# A minibinder for a Myxococcota hydrolase

The target is a hydrolase from Myxococcota: MKLVPANSVLVLVDIQERLVAAMSDERERVVKNAAILAEAADLLEIPVLVSEQYPRGLGGTVPALAAKLPESARVVKKVEFDACTNDAFRKALGAIGRSQVVLAGMEAHICVYQTARGLAAAGHEVHVPHDATCSRRLDHREQARGLWSAVGATPSITETVLFDWLGKAGGDAFKTISKLIR

The starting binder: MSEMDKLEEELIEAYEKEKDIDPKKAQRAAEGIYYFFLKMYFKENGIDDEIYNMTEEDFKKFLN

Backbone model:
């Protein structure tokens, strides 16, 4: 189904300094695309929910992404792989009350996959821009797209998400966001 | 401080030392930190997982 800003929440999973450092060569692309999604969400007033896995060891959300989060973004610390099993995350997601979830982060085949499964089981429409996900191994990220589809999530692309949200060419939001992706 | 706590600190220090000098060494240390998290998570939850039953010697390989 077409993504609509008023129905959307952006969920960013575990994009943390020392976890990103462990990722494949795709890690820089993921940080860039997550930051673009966050900036678009801020511009379009789409809520943002962030998870951090074991931040004592893995660090906080990377500065390049943190700088682009809307002021209202919520950050939830967790140790669960499926963020939906974390009580604070579930409560925050419920308070936001949006049916469409754009899901990005790492690892594509673990926390992203399991959270996509949990969100889909809870009745959310889940879109996963594959180029805003990574894993420690490229073949795990590649296989993860099939895992997302298997649980009813839609493997997507950052640009696909952005153009659905924008709906048309032209206007200030389009000009701003199109410059980010060029 | 336990030997495992000291090991976590060593892995973080190795990452911080190398992150602006040798990206491959930094990445290896970061992988060690992630496996350390998995080992501690399984231990705290009573999970007997031989695949993540890494010894101190195994973790020291991530420091190099």
């Amino acid at each position: 189904m077409k993504l609509v800003p008023a129905n959307s929440v952006l969920v960013l999973v575990d994009i943390q300094e020392r976890l990103v450092a462990a990722m494949s060569d795709e890690r820089e692309r993921v940080v860039k695309n997550a930051a673009i999604l966050a900036e678009a969400a801020d511009l379009l007033e789409i809520p943002v929910l962030v998870s951090e896995q074991y931040p004592r060891g893995l660090g906080g959300t990377v500065p390049a992404l943190a700088a682009k989060l809307p002021e209202s973004a919520r950050v939830v610390k967790k140790v669960e792989f499926d963020a939906c099993t974390n009580d604070a995350f579930r409560k925050a997601l419920g308070a936001i009350g949006r049916s469409q979830v754009v899901l990005a982060g790492m690892e594509a085949h673990i926390c992203v996959y399991q959270t996509a499964r949990g969100l889909a089981a809870a009745g959310h429409e889940v879109h996963v821009p594959h180029d805003a996900t990574c894993s420690r191994r490229l073949d795990h990220r590649e296989q993860a797209r099939g895992l997302w589809s298997a649980v009813g999530a839609t493997p997507s692309i950052t640009e696909t998400v952005l153009f659905d949200w924008l709906g048309k060419a032209g206007g200030d939001a389009f000009k701003t966001i199109s410059k980010l992706i060029r | 401080m336990s030997e495992m706590d000291k090991l976590e600190e060593e892995l973080i220090e190795a990452y911080e030392k190398e992150k602006d000098i040798d990206p491959k060494k930094a990445q290896r240390a970061a992988e060690g930190i992630y496996y350390f998290f998995l080992k501690m998570y399984f231990k705290e939850n009573g999970i007997d997982d031989e695949i993540y039953n890494m010894t101190e010697e195994d973790f020291k390989k991530f420091l190099n």

Every structure and binding outcome here is computed rather than measured.

## Helix 2 and the margins of the interface

What is the expected effect of Q27W and A30F, both in the binder's helix 2? Binding is expected to weaken, so the starting design remains the parent, the best design so far. Binder Q27 hydrogen-bonds to the backbone of target M23 and rests on A22, while binder A30 fits against target A21 and A22. The variant cannot be placed reliably on the target. Two bulky rings may crowd this close approach, though neither is tested alone.

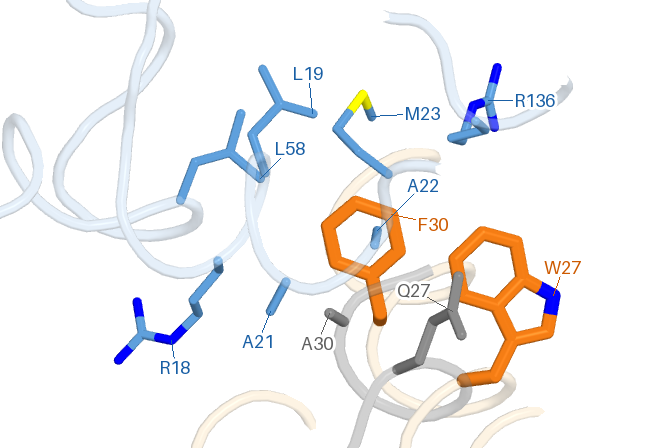
A30F and Q27W near target A21, A22 and M23, with old side chains in gray, new ones in orange and target residues in blue. Only one of the repeated predictions is pictured each time, with dashes for its possible hydrogen bonds; the text follows the consensus of the predictions, so the two can differ.

Would F36Y, also in helix 2, make the binder worse or better? Better, by prediction, and the variant becomes the parent. Either ring only grazes target Y54, so local contacts do not explain the gain. Elsewhere, binder Y15 acquires a hydrogen bond to target E17, possibly through a small shift in the fit.

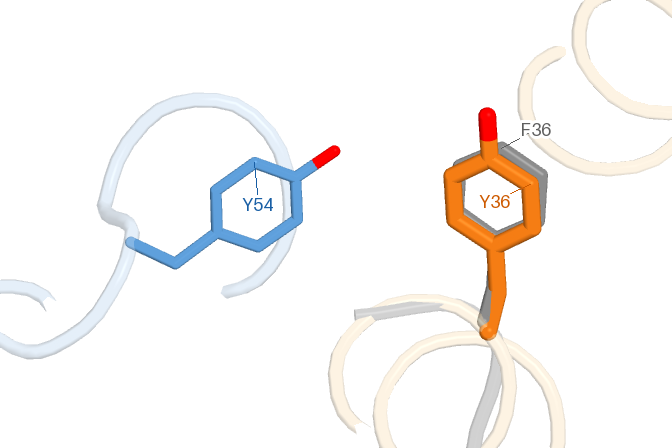
F36Y beside target Y54.

Does pairing E18Y in helix 1 with Y52K in a loop hurt binding? No, it is predicted to help, and both substitutions carry forward. Neither binder position keeps a steady contact with the target, before or after, although binder F42 now packs against target F81. An indirect effect on helix packing or overall charge is plausible, but the cause is unclear.

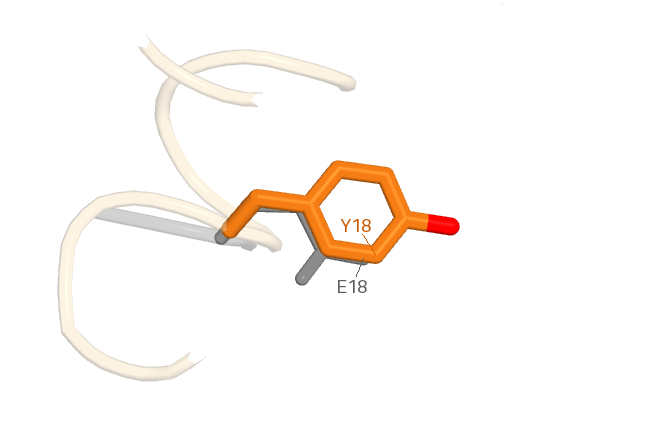
E18Y, with no target residue close enough to be drawn.

## Polar contacts and aromatic packing

Do E31D and Y34F, both in helix 2, give the target a stronger partner than the parent? No, the predicted partner is much weaker, and the parent stays. Binder E31 lies against target A22. Binder Y34 nestles among target L19, L58, E107 and R136 and hydrogen-bonds to E107. Phenylalanine lacks the hydroxyl for that bond, and aspartate holds its charge closer to the helix. Either could matter, but the variant has no dependable docked position to show which.

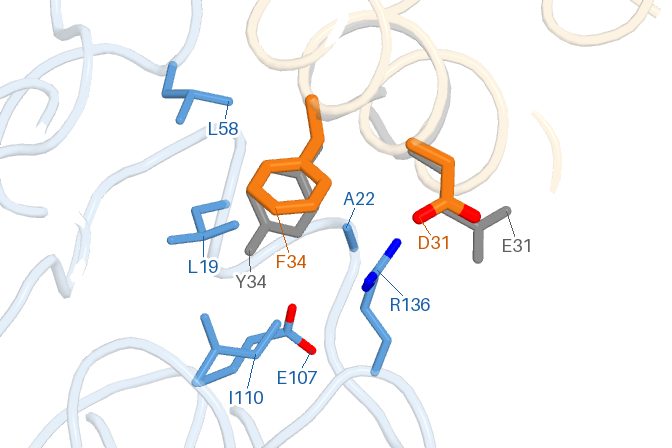
Y34F and E31D near target L19, A22, E107 and R136.

How are E16G in helix 1 and Q27M in helix 2 expected to affect binding? They are expected to diminish it greatly, and both are dropped. Binder E16 forms a salt bridge with target R18, despite lying near the like-charged E17. Glycine makes no steady contact and may also loosen the helix. Binder M27 still touches target A22, but cannot supply glutamine's hydrogen bonds to the backbone of A22 and M23. Both losses may contribute.

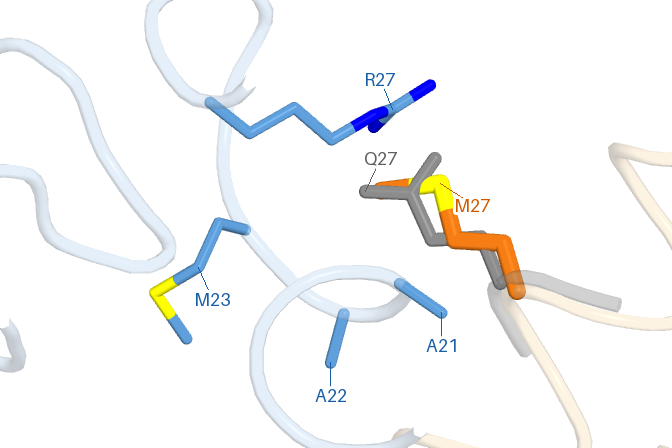
Q27M near target A21, A22, M23 and R27.

Would the binder be better or worse with F37N in helix 2? Far worse, according to the prediction, so phenylalanine stays. In the parent, its ring packs against target Q53, Y54 and V79. With asparagine, no convincing complex emerges. This lone substitution suggests that the patch needs a broad, largely nonpolar side chain, which a small amide cannot replace.

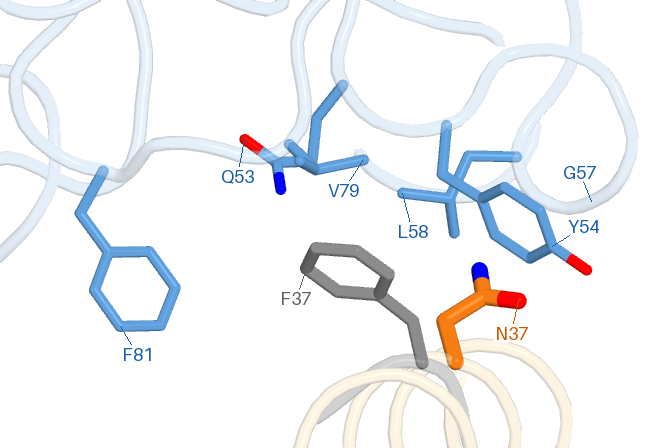
F37N among target Q53, Y54, V79 and F81.

Is there a cost to combining Q27N and F42I in helix 2? Yes, predicted binding suffers, and the parent is kept. The shorter binder N27 touches target A21 but loses the backbone hydrogen bonds to A22 and M23. Binder I42 still meets target F81.

The rest of the interface shifts. Binder A30 and E31 leave target A22, with A30 reaching R18, and binder Y41 moves from target F81 to Y54. Binder E8 gains a salt bridge to target R56, evidently too little to compensate. Glutamine's reach may help hold helix 2 in place.

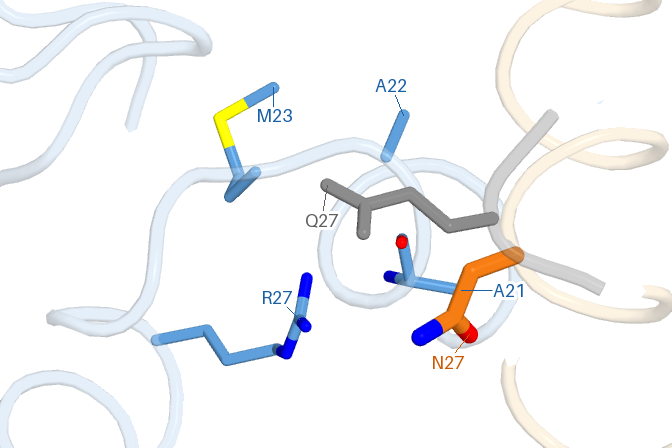
Q27N near target A21, A22 and M23.

## Around the target's R18, A21 and A22

Does Y15K, in helix 1, make a stronger partner for the target? No, a far weaker one is predicted, and it is set aside. Binder Y15 lies across target E17, R18 and A21 and hydrogen-bonds to E17. Lysine could in principle pair with E17, yet the variant finds no reliable binding position. The likely loss is tyrosine's flat packing surface, and a positive charge near target R18 may add to the cost.

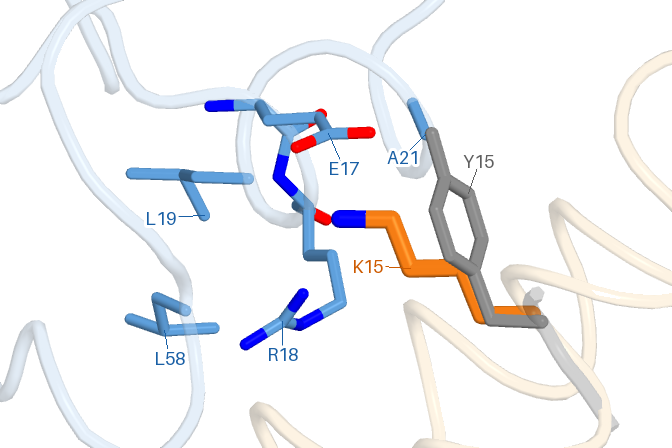
Y15K near target E17, R18 and A21, with the variant laid onto the parent's pose.

What should we expect from A30G together with Y41M, both in helix 2? A large fall in predicted binding, so neither is kept. Binder A30 sits against target A21 and A22, whereas glycine only brushes R18 and A22. Binder Y41 covers target V79 and F81, whereas methionine turns to Y54. Binder Q27 and I33 pick up contacts with target A21 and R18, respectively. Lost packing at either substituted site, or a more flexible helix, could outweigh these gains.

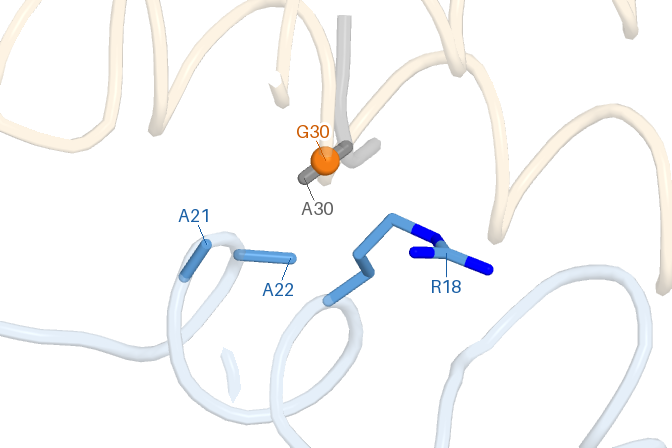
A30G near target R18, A21 and A22.

Would E31L in helix 2, with D49N in a loop, leave the binder worse or better? Much better in the prediction, and this variant becomes the parent. Binder L31 keeps glutamate's contact with target A22 and adds one with R136, while binder Y41 lets go of target V79. Leucine probably suits the alanine methyl and the hydrocarbon portion of arginine. Binder position 49 has no steady target contact in either form, so L31 is the likelier contributor, but the pair shares the credit.

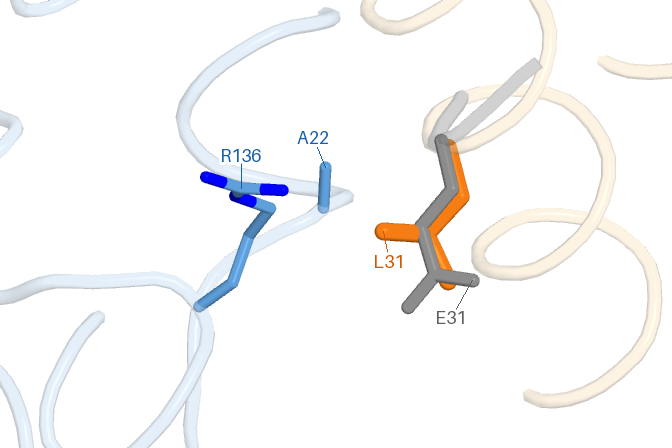
E31L beside target A22 and R136.

## Across the target's face, from A22 to Y54

Do E8Y and A14V, both in helix 1, harm binding? Yes, the predicted harm is large, and the parent stands. Binder E8 packs against and hydrogen-bonds to target Y54, while tyrosine merely skims G57. Binder I33 also loses target G57, and binder F37 loses V79. Binder position 14 makes no steady target contact either way, though the branched valine might disturb its helix and so contribute.

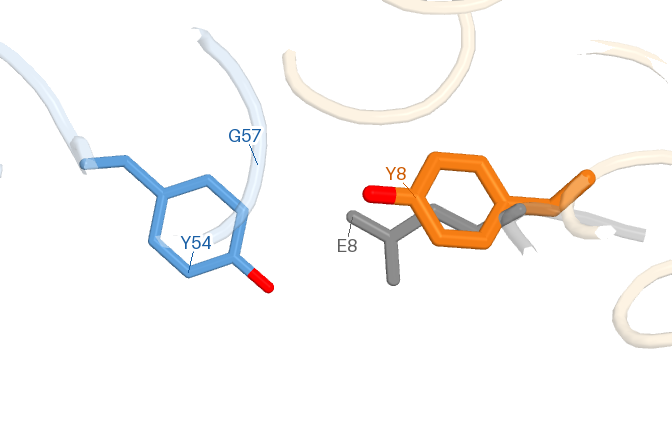
E8Y near target Y54 and G57.

Does Y34I, in helix 2, give the target a stronger partner? No, a weaker one is predicted, and tyrosine is retained. Isoleucine keeps the contact with target L19 but loses L58, R136 and E107, including the hydrogen bond. Binder F42 also parts from target F81. Hydrophobicity alone seems insufficient here: the site appears to favor a long ring with a polar tip.

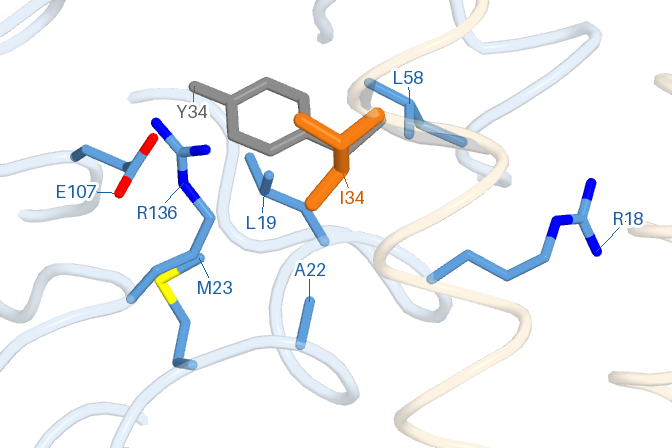
Y34I near target L19, L58, E107 and R136.

What is the expected effect of Y15L in helix 1 with F37Y in helix 2? Binding is expected to drop sharply, so the parent is unchanged. Leucine removes the binder ring that covers target E17, R18 and A21, along with its hydrogen bond to E17. Tyrosine adds a hydroxyl to the binder ring facing target Q53, Y54 and V79. The variant's placement is too uncertain to read contacts, but the result agrees with Y15K in suggesting that position 15 prefers tyrosine.

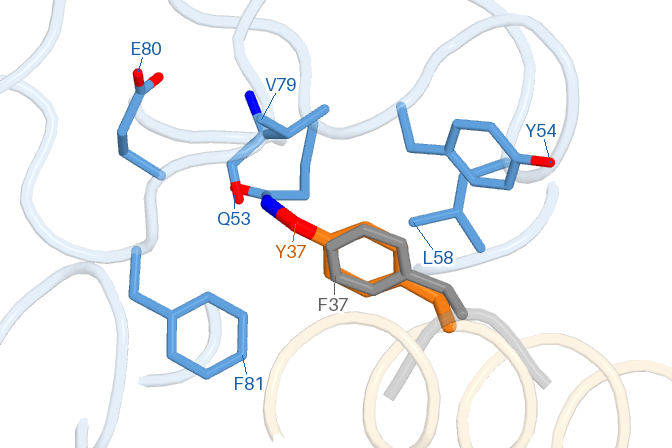
F37Y near target Q53, Y54, V79 and F81.

Would A30K and L31N, neighbors in helix 2, make things better or worse? Far worse, as modelled, and neither carries forward. In the parent, binder A30 meets target A21 and A22, and binder L31 meets target A22 and R136. The variant has no trustworthy bound arrangement. A long, charged lysine and a polar asparagine probably suit this tight, mostly nonpolar contact poorly.

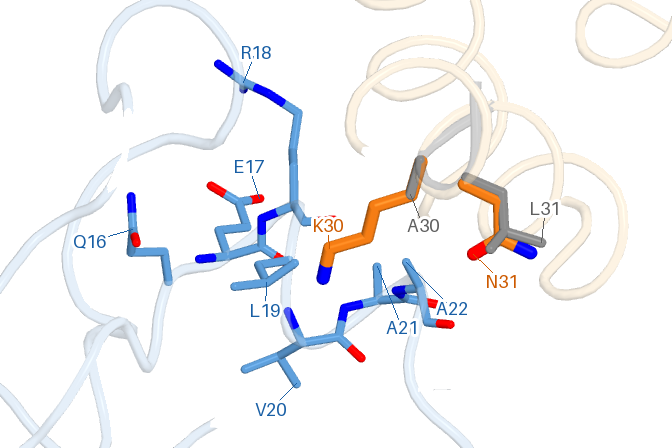
A30K and L31N near target R18, A21 and A22, with the variant laid onto the parent's pose.

Does binding suffer when E8L in helix 1 accompanies F37Y in helix 2? Yes, it is predicted to weaken, and the parent stays. Binder L8 loses the hydrogen bond to target Y54 and only brushes Y54 and R56. Binder Y37 packs against target Q53, Y54 and F81, and hydrogen-bonds to Q53 and the backbone of V79.

Tyrosine can therefore fit at position 37 in the model, which points toward Y15L in the earlier pairing. Here the loss of E8 may outweigh the new bonds, but F37Y is never tested alone.

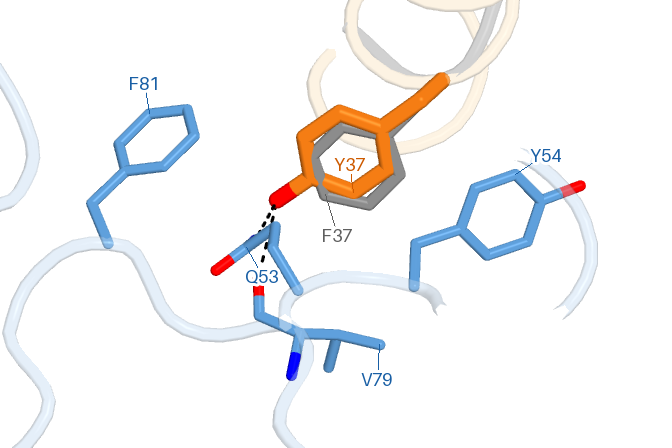
F37Y among target Q53, Y54, V79 and F81.

## What the target wants from a binder

The best design carries E18Y, F36Y, D49N, Y52K and E31L. It is predicted to bind far better than the start, with a confidently modelled interface.

Its sequence: MSEMDKLEEELIEAYEKYKDIDPKKAQRAALGIYYYFLKMYFKENGIDNEIKNMTEEDFKKFLN

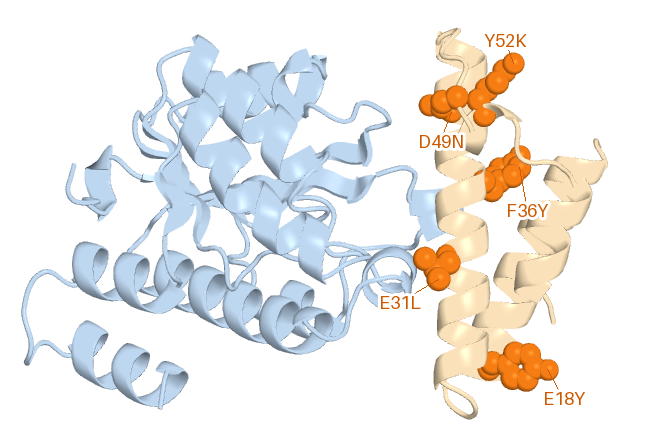
The whole final complex, with the target in pale blue, the binder in pale orange and side chains that differ from the start as orange spheres.

The predictions favor three aromatic anchors on the binder, each supported by a lone substitution: Y15 over target E17, R18 and A21; Y34 reaching target E107; and F37 against target Q53, Y54 and V79. Binder L38, Y41 and F42 add nonpolar packing around target F81.

Paired substitutions give less certain guidance. Beside target A22, they favor a small alanine at binder position 30 and a nonpolar leucine at 31. They also favor keeping the polar links from binder E8 to target Y54, binder E16 to target R18, and binder Q27 to the target's M23 backbone. Binder K19's salt bridge to target E17 and binder Y35's hydrogen bond to target R136 persist but are untested.

The predictions argue against replacing the anchors with nonaromatic side chains, putting bulk or charge at position 30, introducing glycine into the contact helices, or giving up the polar links. They also leave room for gains at binder positions that hardly meet the target, even where contacts offer no clear reason.